Side-chain swaps in a minibinder against a Micrococcales oxidoreductase

The binder covers a surface made of loops and short helical stretches, rich in aromatic and aliphatic side chains, on an NADP-dependent oxidoreductase domain-containing protein from Micrococcales. The binder is a 94-residue miniprotein that meets this surface mainly through two helices. All structures and binding outcomes described here are computed, not measured.

Target sequence: MTTSVPLLNGLRMPQIGLGVYLISDVAVCESSVKSALETGYRLIDTAIAYRNERAVGRGIHGSGVPRDEIFLTTKLWPSHYKYDKARVAIAESLKRLDSGYIDLLLLHQPVGDIHGAWRAMEEAVDEGTVRSIGVSNFTVADLEDLLPKARITPVVDQVELHPHWQQPELLPYLSSHAIVAEAWYPLGHGSKSLLAEPAVLAAATEHGKSPVQIILRWHVQRGFVAIPKSTDPEHIAANLDVFDFTLAAAEMSAINALGRDRPMFRMPRWAMSATMPLVSPRQRA

Starting binder sequence: HPPTFEELALDVLEELLKAIDAAGRRGSNTSTVSVKVGGFSATVPMSLVLMMDLMADVVILMLDAKGNEKDIKKLTAIVKKYVKLGREEEAAAN

This is the structural model for those sequences.
Amino acid sequence: MTTSVPLLNGLRMPQIGLGVYLISDVAVCESSVKSALETGYRLIDTAIAYRNERAVGRGIHGSGVPRDEIFLTTKLWPSHYKYDKARVAIAESLKRLDSGYIDLLLLHQPVGDIHGAWRAMEEAVDEGTVRSIGVSNFTVADLEDLLPKARITPVVDQVELHPHWQQPELLPYLSSHAIVAEAWYPLGHGSKSLLAEPAVLAAATEHGKSPVQIILRWHVQRGFVAIPKSTDPEHIAANLDVFDFTLAAAEMSAINALGRDRPMFRMPRWAMSATMPLVSPRQRA
Amino acid sequence: HPPTFEELALDVLEELLKAIDAAGRRGSNTSTVSVKVGGFSATVPMSLVLMMDLMADVVILMLDAKGNEKDIKKLTAIVKKYVKLGREEEAAAN
Repeated sequence: MTTSVPLLNGLRMPQIGLGVYLISDVAVCESSVKSALETGYRLIDTAIAYRNERAVGRGIHGSGVPRDEIFLTTKLWPSHYKYDKARVAIAESLKRLDSGYIDLLLLHQPVGDIHGAWRAMEEAVDEGTVRSIGVSNFTVADLEDLLPKARITPVVDQVELHPHWQQPELLPYLSSHAIVAEAWYPLGHGSKSLLAEPAVLAAATEHGKSPVQIILRWHVQRGFVAIPKSTDPEHIAANLDVFDFTLAAAEMSAINALGRDRPMFRMPRWAMSATMPLVSPRQRA
Repeated sequence: HPPTFEELALDVLEELLKAIDAAGRRGSNTSTVSVKVGGFSATVPMSLVLMMDLMADVVILMLDAKGNEKDIKKLTAIVKKYVKLGREEEAAAN
């Protein structure tokens, strides 16, 4: 029995999903999506930049799970952010995913013509081909640039978020606007130091769970959505097995205290702004 | 200290941005690219297509990189691939 969170638009989003970021082997991506849905996952996260949207679509179709039970996320890339290009890119994603509609469409990065892309995304919501729109990797400053010109408030900001990097400025801002935080690298990219934290190990022993499961449960209890990546069916299944226990307030407090001031991803903004709008990800079959 | 992965990758991106800008200012589809990574150094003409493809591969590598020595080796291999392709373009044009 998995949990979900409410979005600003009245829809609900599952709190644990499968991330397929940078799974370049399309057969592996397809089988991972199929396995996750067969195991009980109902949130699948991809992007144009991952070059695997067709494989995700095949995995969904091969799963036998009704489409209306699946929450499907993809993302626009900055090279497509000019209004006319964004409209085409959305149509092409709908075609590659071959799933009728997109549940959540994100701006992948906060660079390029974000306002042109946002307008196109708002129109896709009006047309019913996209149900929800949000952003990814937006800071408070980026949201302050977007929100005054936005007709529709983003329902999600997908960012690096884990016990060692808890977004101390961003999370209060998102909460005050009722924007859901969604975690990429929810396990700190497999950080050995994070998995070995005494607070995590103690909770793992107490509950008979793995350190990974403790961290994912922490995301659930914080009200976050998390999209761990795995291609191993055993890990895919284990990552969902986090709804049969509850971390005590003291356990949550100890994990909350693990925050550091250093995120994992370090590409500087100038490099993002100068390069990402010029790079067009070539799609795979 | 030796250059980090991030410093090396950013140097490559800066050289590509300069070369692309130079080609654009001249109305040319080629420009000379100078790169230095992991003891490898080359100066080679590249078409805009090759420069954009090289940039794409470096950006994608940076999105998934941990910043370790394996990533420096991957960056070096990417740069060597495109230097070779640029030399092949130059030879074909002669």

Each mutant is built on the current lead, initially the starting design, and compared with it. All swaps are in the binder.

Leu10Tyr/Glu14Phe, in helix 1, is disfavored by the calculation. In the current lead, Leu10 rests against target Pro268 and Trp270, and Glu14 lies on the same tryptophan. The mutant cannot be placed reliably on the target. Two aromatic rings may be too bulky here, but their effects cannot be separated.

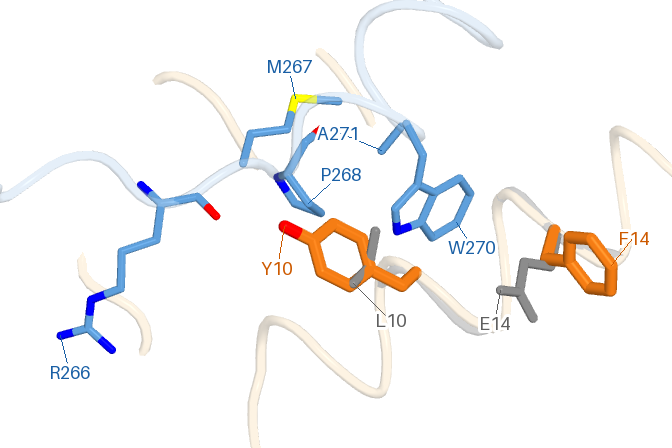
Leu10Tyr/Glu14Phe overlaid on the earlier pose near target Pro268 and Trp270, with old side chains gray, new ones orange and target residues blue. The close-ups each come from a single predicted structure, whose polar contacts are dashed; the text counts only contacts that most of the models share.

With Leu63Glu, in helix 2, predicted affinity falls sharply. Leu63 sits against target Trp77, and the mutant yields no dependable model of the complex. A likely reason is the cost of stripping water from a carboxylate to seat it against an aromatic surface.

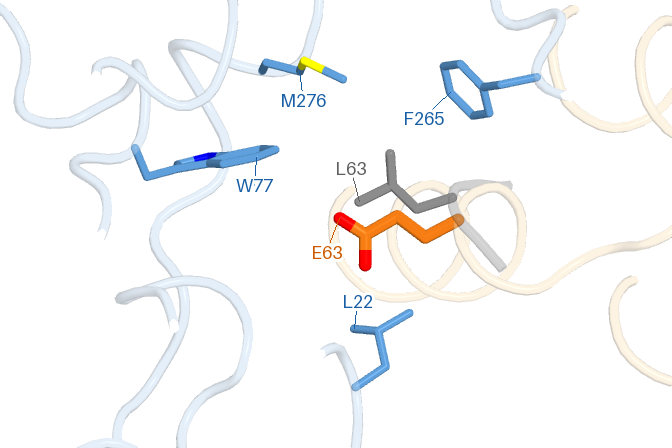
Leu63Glu overlaid on the earlier pose, with target Leu22, Trp77, Phe265 and Met276.

Glu14Leu, in helix 1, is inferior by the score. The original glutamate touches target Trp270, but the mutant's placement is too uncertain to show what leucine does. Greater hydrophobicity beside a tryptophan is evidently no guarantee of improvement.

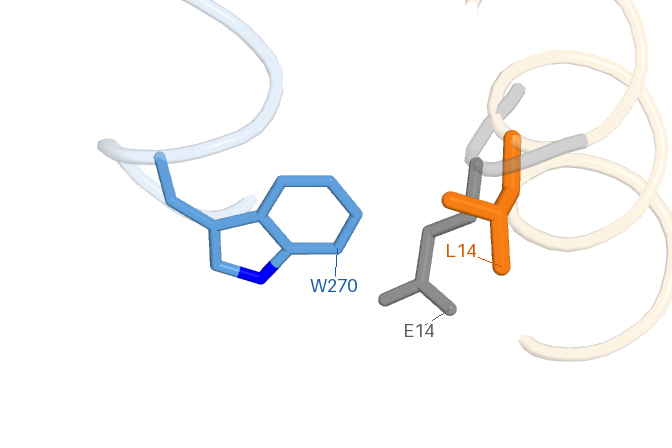
Glu14Leu beside target Trp270.

The calculation strongly disfavors Met62Glu, in helix 2. Met62 makes a nonpolar contact with target Met267, and no reliable binding mode emerges for the mutant. As at position 63, a charge probably suits this greasy patch poorly.

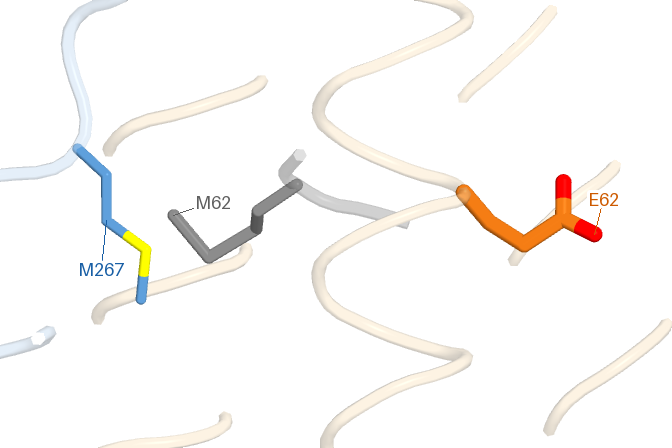
Met62Glu overlaid on the earlier pose beside target Met267.

With Met52Lys, in helix 2, predicted affinity rises sharply, and this mutant becomes the current lead. Met52 only grazes target Leu278, and the lysine is similarly marginal, brushing Leu278 and Val279. Elsewhere, binder Leu63 gains a backbone hydrogen bond to target Tyr185. These small changes do not readily explain so large a gain, although lysine may be better suited than methionine to a position at the watery rim of the interface.

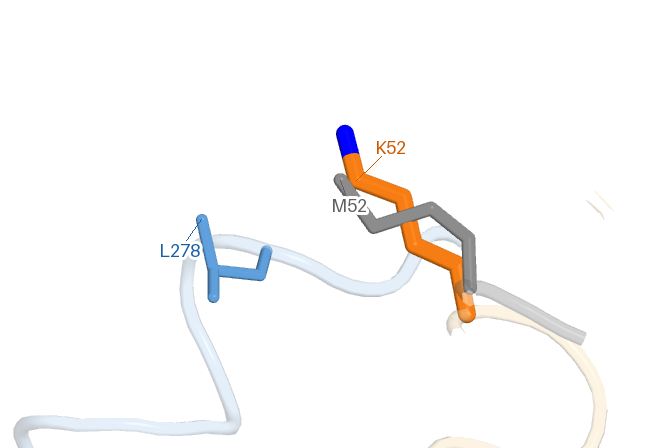
Met52Lys beside target Leu278.

Leu63Met/Asp64Phe, at the end of helix 2, is superior by the score, and both swaps are carried forward. Met63 keeps the leucine's contacts with target Trp77 and Met276 and also reaches His108. Phe64, like the aspartate, touches target Tyr21 and Leu22 and makes backbone hydrogen bonds to Tyr185 and His189. It trades a side-chain hydrogen bond to Tyr185 for packing against that ring and Tyr50. Binder Asp53 also settles against target Arg282, while binder Ile60 leaves target Leu22. A phenyl ring plausibly suits this cluster of tyrosines, but the gain belongs to the pair of swaps.

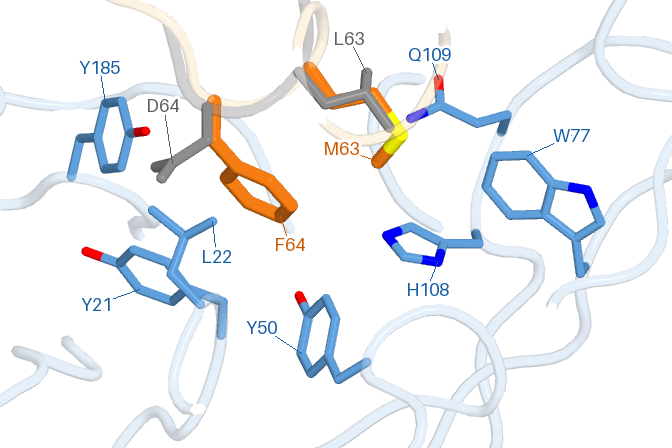
Leu63Met/Asp64Phe among target Tyr21, Leu22, Tyr50, Trp77, His108 and Tyr185.

Leu13Gln, in helix 1, is disfavored by the calculation. Both side chains contact target Thr275, and binder Lys52 now lies against target Leu278, so no lost contact accounts for the result. A polar amide may be less comfortable than leucine in a partly covered position.

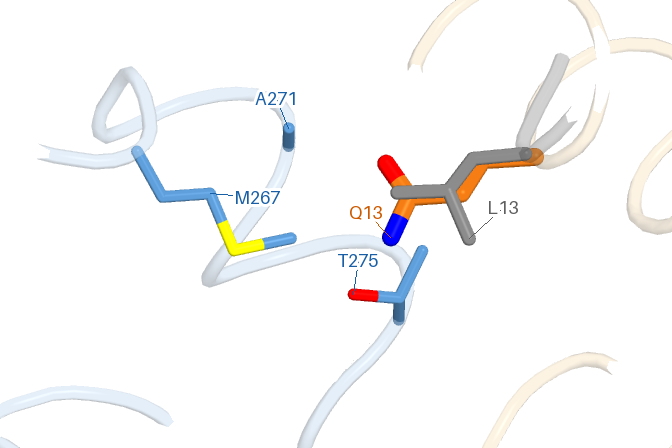
Leu13Gln with target Met267, Ala271 and Thr275.

Predicted affinity falls with Phe64Ser. Serine keeps the backbone hydrogen bonds to target Tyr185 and His189, adds one to Tyr21 and still touches that residue, but it loses the ring's packing against Leu22, Tyr50 and Tyr185. Binder Met63 also gains a backbone hydrogen bond to target Tyr21, and binder Ile60 returns to target Leu22. These additions apparently cannot replace a large nonpolar side chain among the tyrosines.

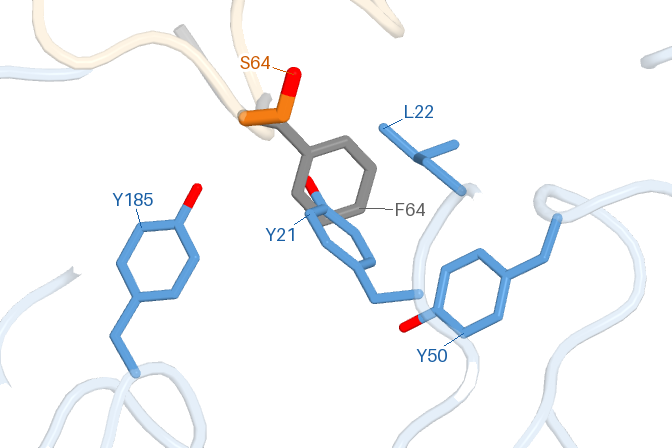
Phe64Ser with target Tyr21, Leu22, Tyr50 and Tyr185.

Met55Ala, in helix 2, is far inferior by the score. Methionine spans target Thr275, Leu278 and Val279, whereas alanine scarcely reaches Val279. Binder Met63 also loses its contact with target Met276. The truncation probably leaves a gap that loosens the packing further along the helix.

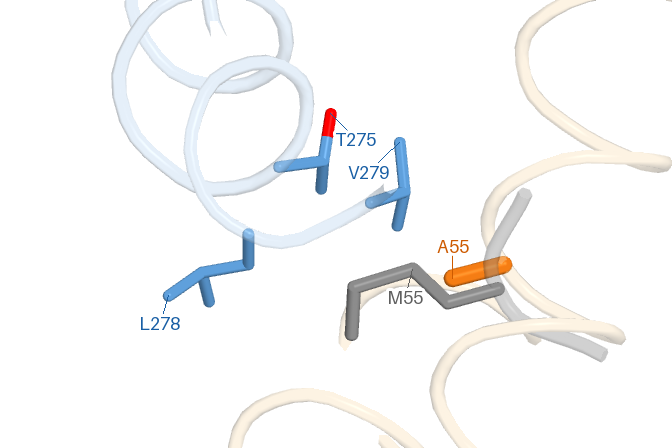
Met55Ala facing target Thr275, Leu278 and Val279.

Lys66Tyr, in the loop after helix 2, is strongly disfavored by the calculation. Lys66 hydrogen-bonds to the backbone of target His189 and lies against His189 and Met264. Tyrosine instead meets target Arg266, and the whole binder shifts. Binder Phe5 picks up target Leu22 and binder Val59 picks up Thr275 and Val279, but binder Leu10 and Leu13 lose their hold on target Pro268, Trp270 and Thr275. The lysine may therefore help set the register of the entire interface.

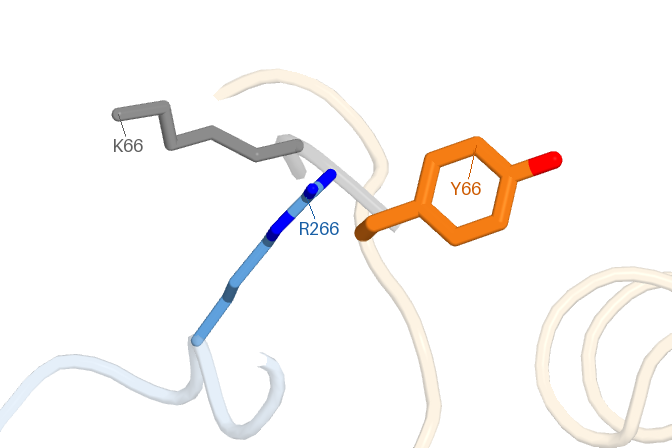
Lys66Tyr near target Arg266, with the old binder overlaid on the new pose.

With Met55Tyr/Phe64Met, predicted affinity falls steeply. In the current lead, Met55 covers target Thr275, Leu278 and Val279, and Phe64 occupies the tyrosine cluster. The mutant has no trustworthy placement. A rigid ring may fit poorly at 55, or methionine may fill the cluster less well, but neither swap is tested alone.

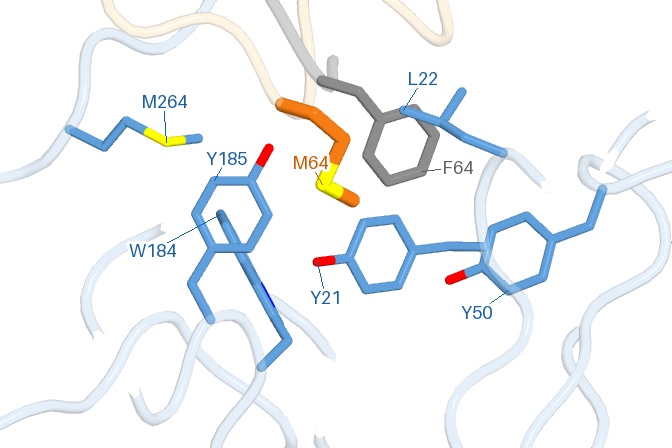
The Phe64Met swap with target Tyr21, Leu22, Tyr50 and Tyr185.

Glu14Val leaves the score essentially unchanged, and the current lead keeps its glutamate. Valine makes only glancing contact with target Trp270, while binder Ile60 gains a contact with target Trp77. Glutamate thus seems dispensable at 14, though the earlier leucine mutant, made on a different lead, suggests that not every replacement is tolerated.

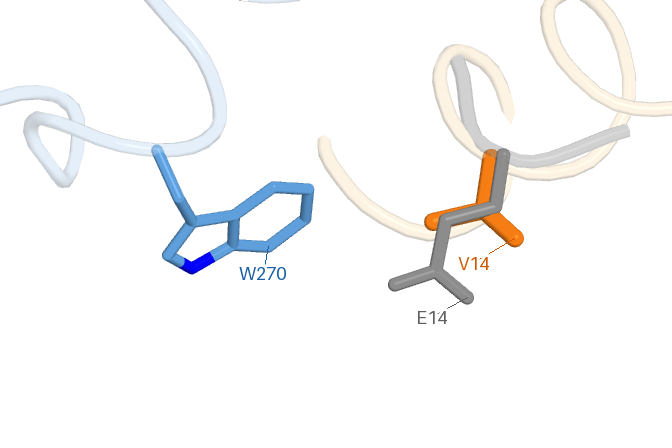
Glu14Val beside target Trp270.

Met63Gln is inferior by the score. Glutamine forms a hydrogen bond to target Gln109 but gives up the methionine's packing against Trp77, His108 and Met276. Together with the glutamate mutant at this position, this suggests that nonpolar contact matters more here than a polar partner.

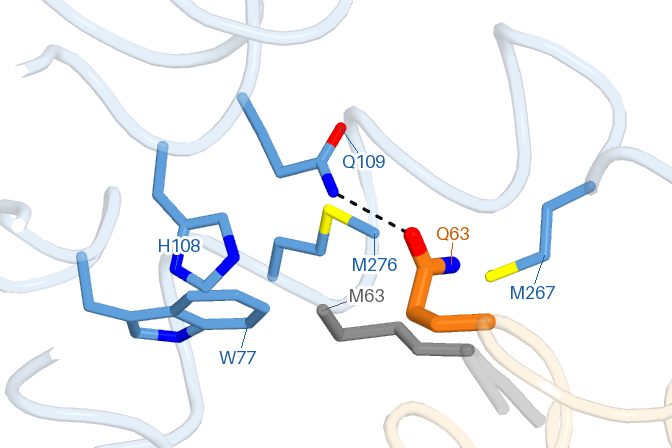
Met63Gln among target Trp77, His108, Gln109 and Met276.

Ala56Phe, in helix 2, is favored by the calculation and becomes the current lead. Alanine touches only target Val279, while the ring keeps that contact and extends to Ala49, Trp77, Ser280 and Pro281. Binder Lys52 now rests against target Leu278 and Val279, although binder Asp53 loses its packing against target Arg282. The phenylalanine appears to fill a hollow that alanine leaves empty.

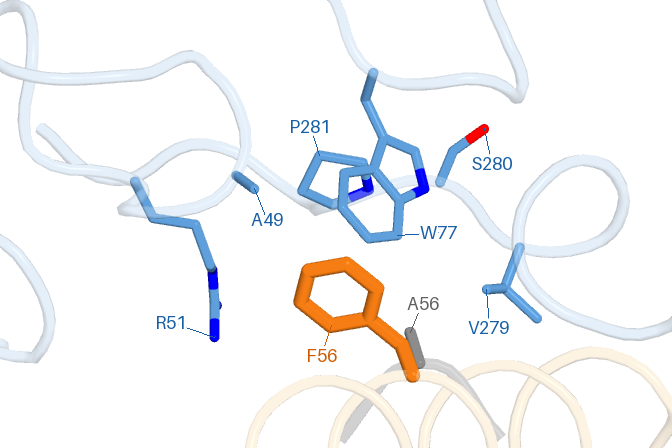
Ala56Phe with target Ala49, Trp77, Val279, Ser280 and Pro281.

For Phe56Gln/Phe64Lys, predicted affinity falls by a wide margin. Gln56 retains only target Val279 and Pro281. Lys64 keeps target Tyr21, Leu22 and the backbone hydrogen bond to Tyr185, but no longer packs against Tyr50 or Tyr185. Binder Lys52 also loses target Leu278. Replacing both rings with polar side chains probably leaves both sites underfilled, though the share of each swap is unknown.

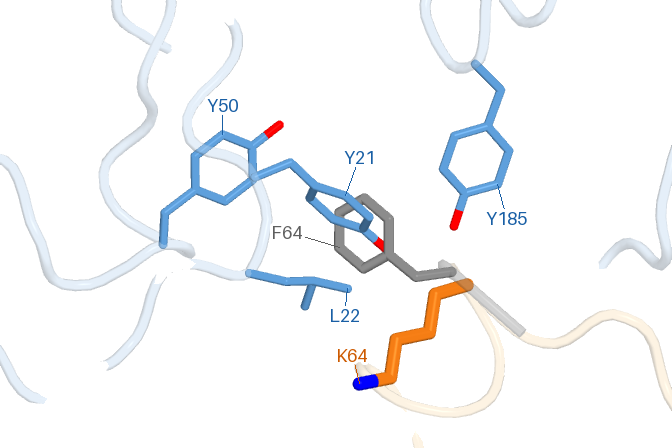
The Phe64Lys swap with target Tyr21, Leu22, Tyr50 and Tyr185.

The best design overall carries Met52Lys/Ala56Phe/Leu63Met/Asp64Phe. It is far superior to the starting design by the score, and its interface is predicted with confidence.

Final binder sequence: HPPTFEELALDVLEELLKAIDAAGRRGSNTSTVSVKVGGFSATVPMSLVLMKDLMFDVVILMMFAKGNEKDIKKLTAIVKKYVKLGREEEAAAN

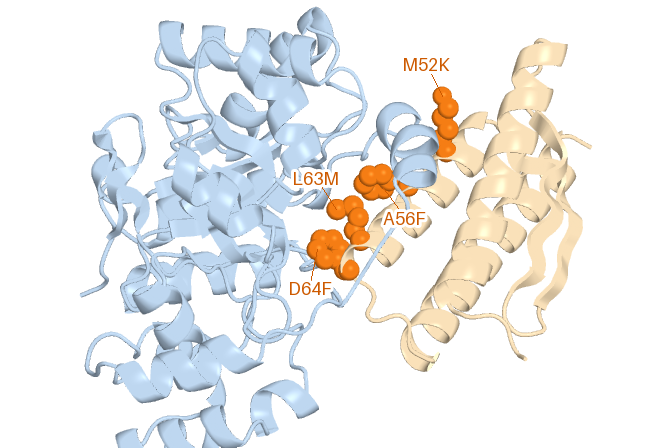
The final complex, with the target pale blue, the binder pale orange and side chains that differ from the start as orange spheres.

Against this target, the predictions favor a binder whose second helix presents large nonpolar side chains. Phenylalanine at 56 bridges target Ala49, Trp77 and the Val279 to Pro281 stretch, and phenylalanine at 64 sits among target Tyr21, Tyr50 and Tyr185. Methionine suits 55, against target Thr275, Leu278 and Val279; 62, against Phe265 and Met267; and 63, against Trp77, His108 and Met276. On helix 1, leucines at 10, 13 and 17 cover the target from Pro268 to Thr275, while 14 accepts glutamate or valine. Charged residues flank this core: lysine is strongly preferred to methionine at 52 and to tyrosine at 66, and binder Asp53, which is never varied, forms a modelled salt bridge with target Arg282.

The predictions disfavor glutamate at 62 or 63, glutamine at 13 or 63, and small side chains at 55 or 64, even where new hydrogen bonds form. Added bulk is not favored everywhere either: leucine at 14, the aromatic pair at 10 and 14, and tyrosine at 55 combined with methionine at 64 all lower predicted affinity.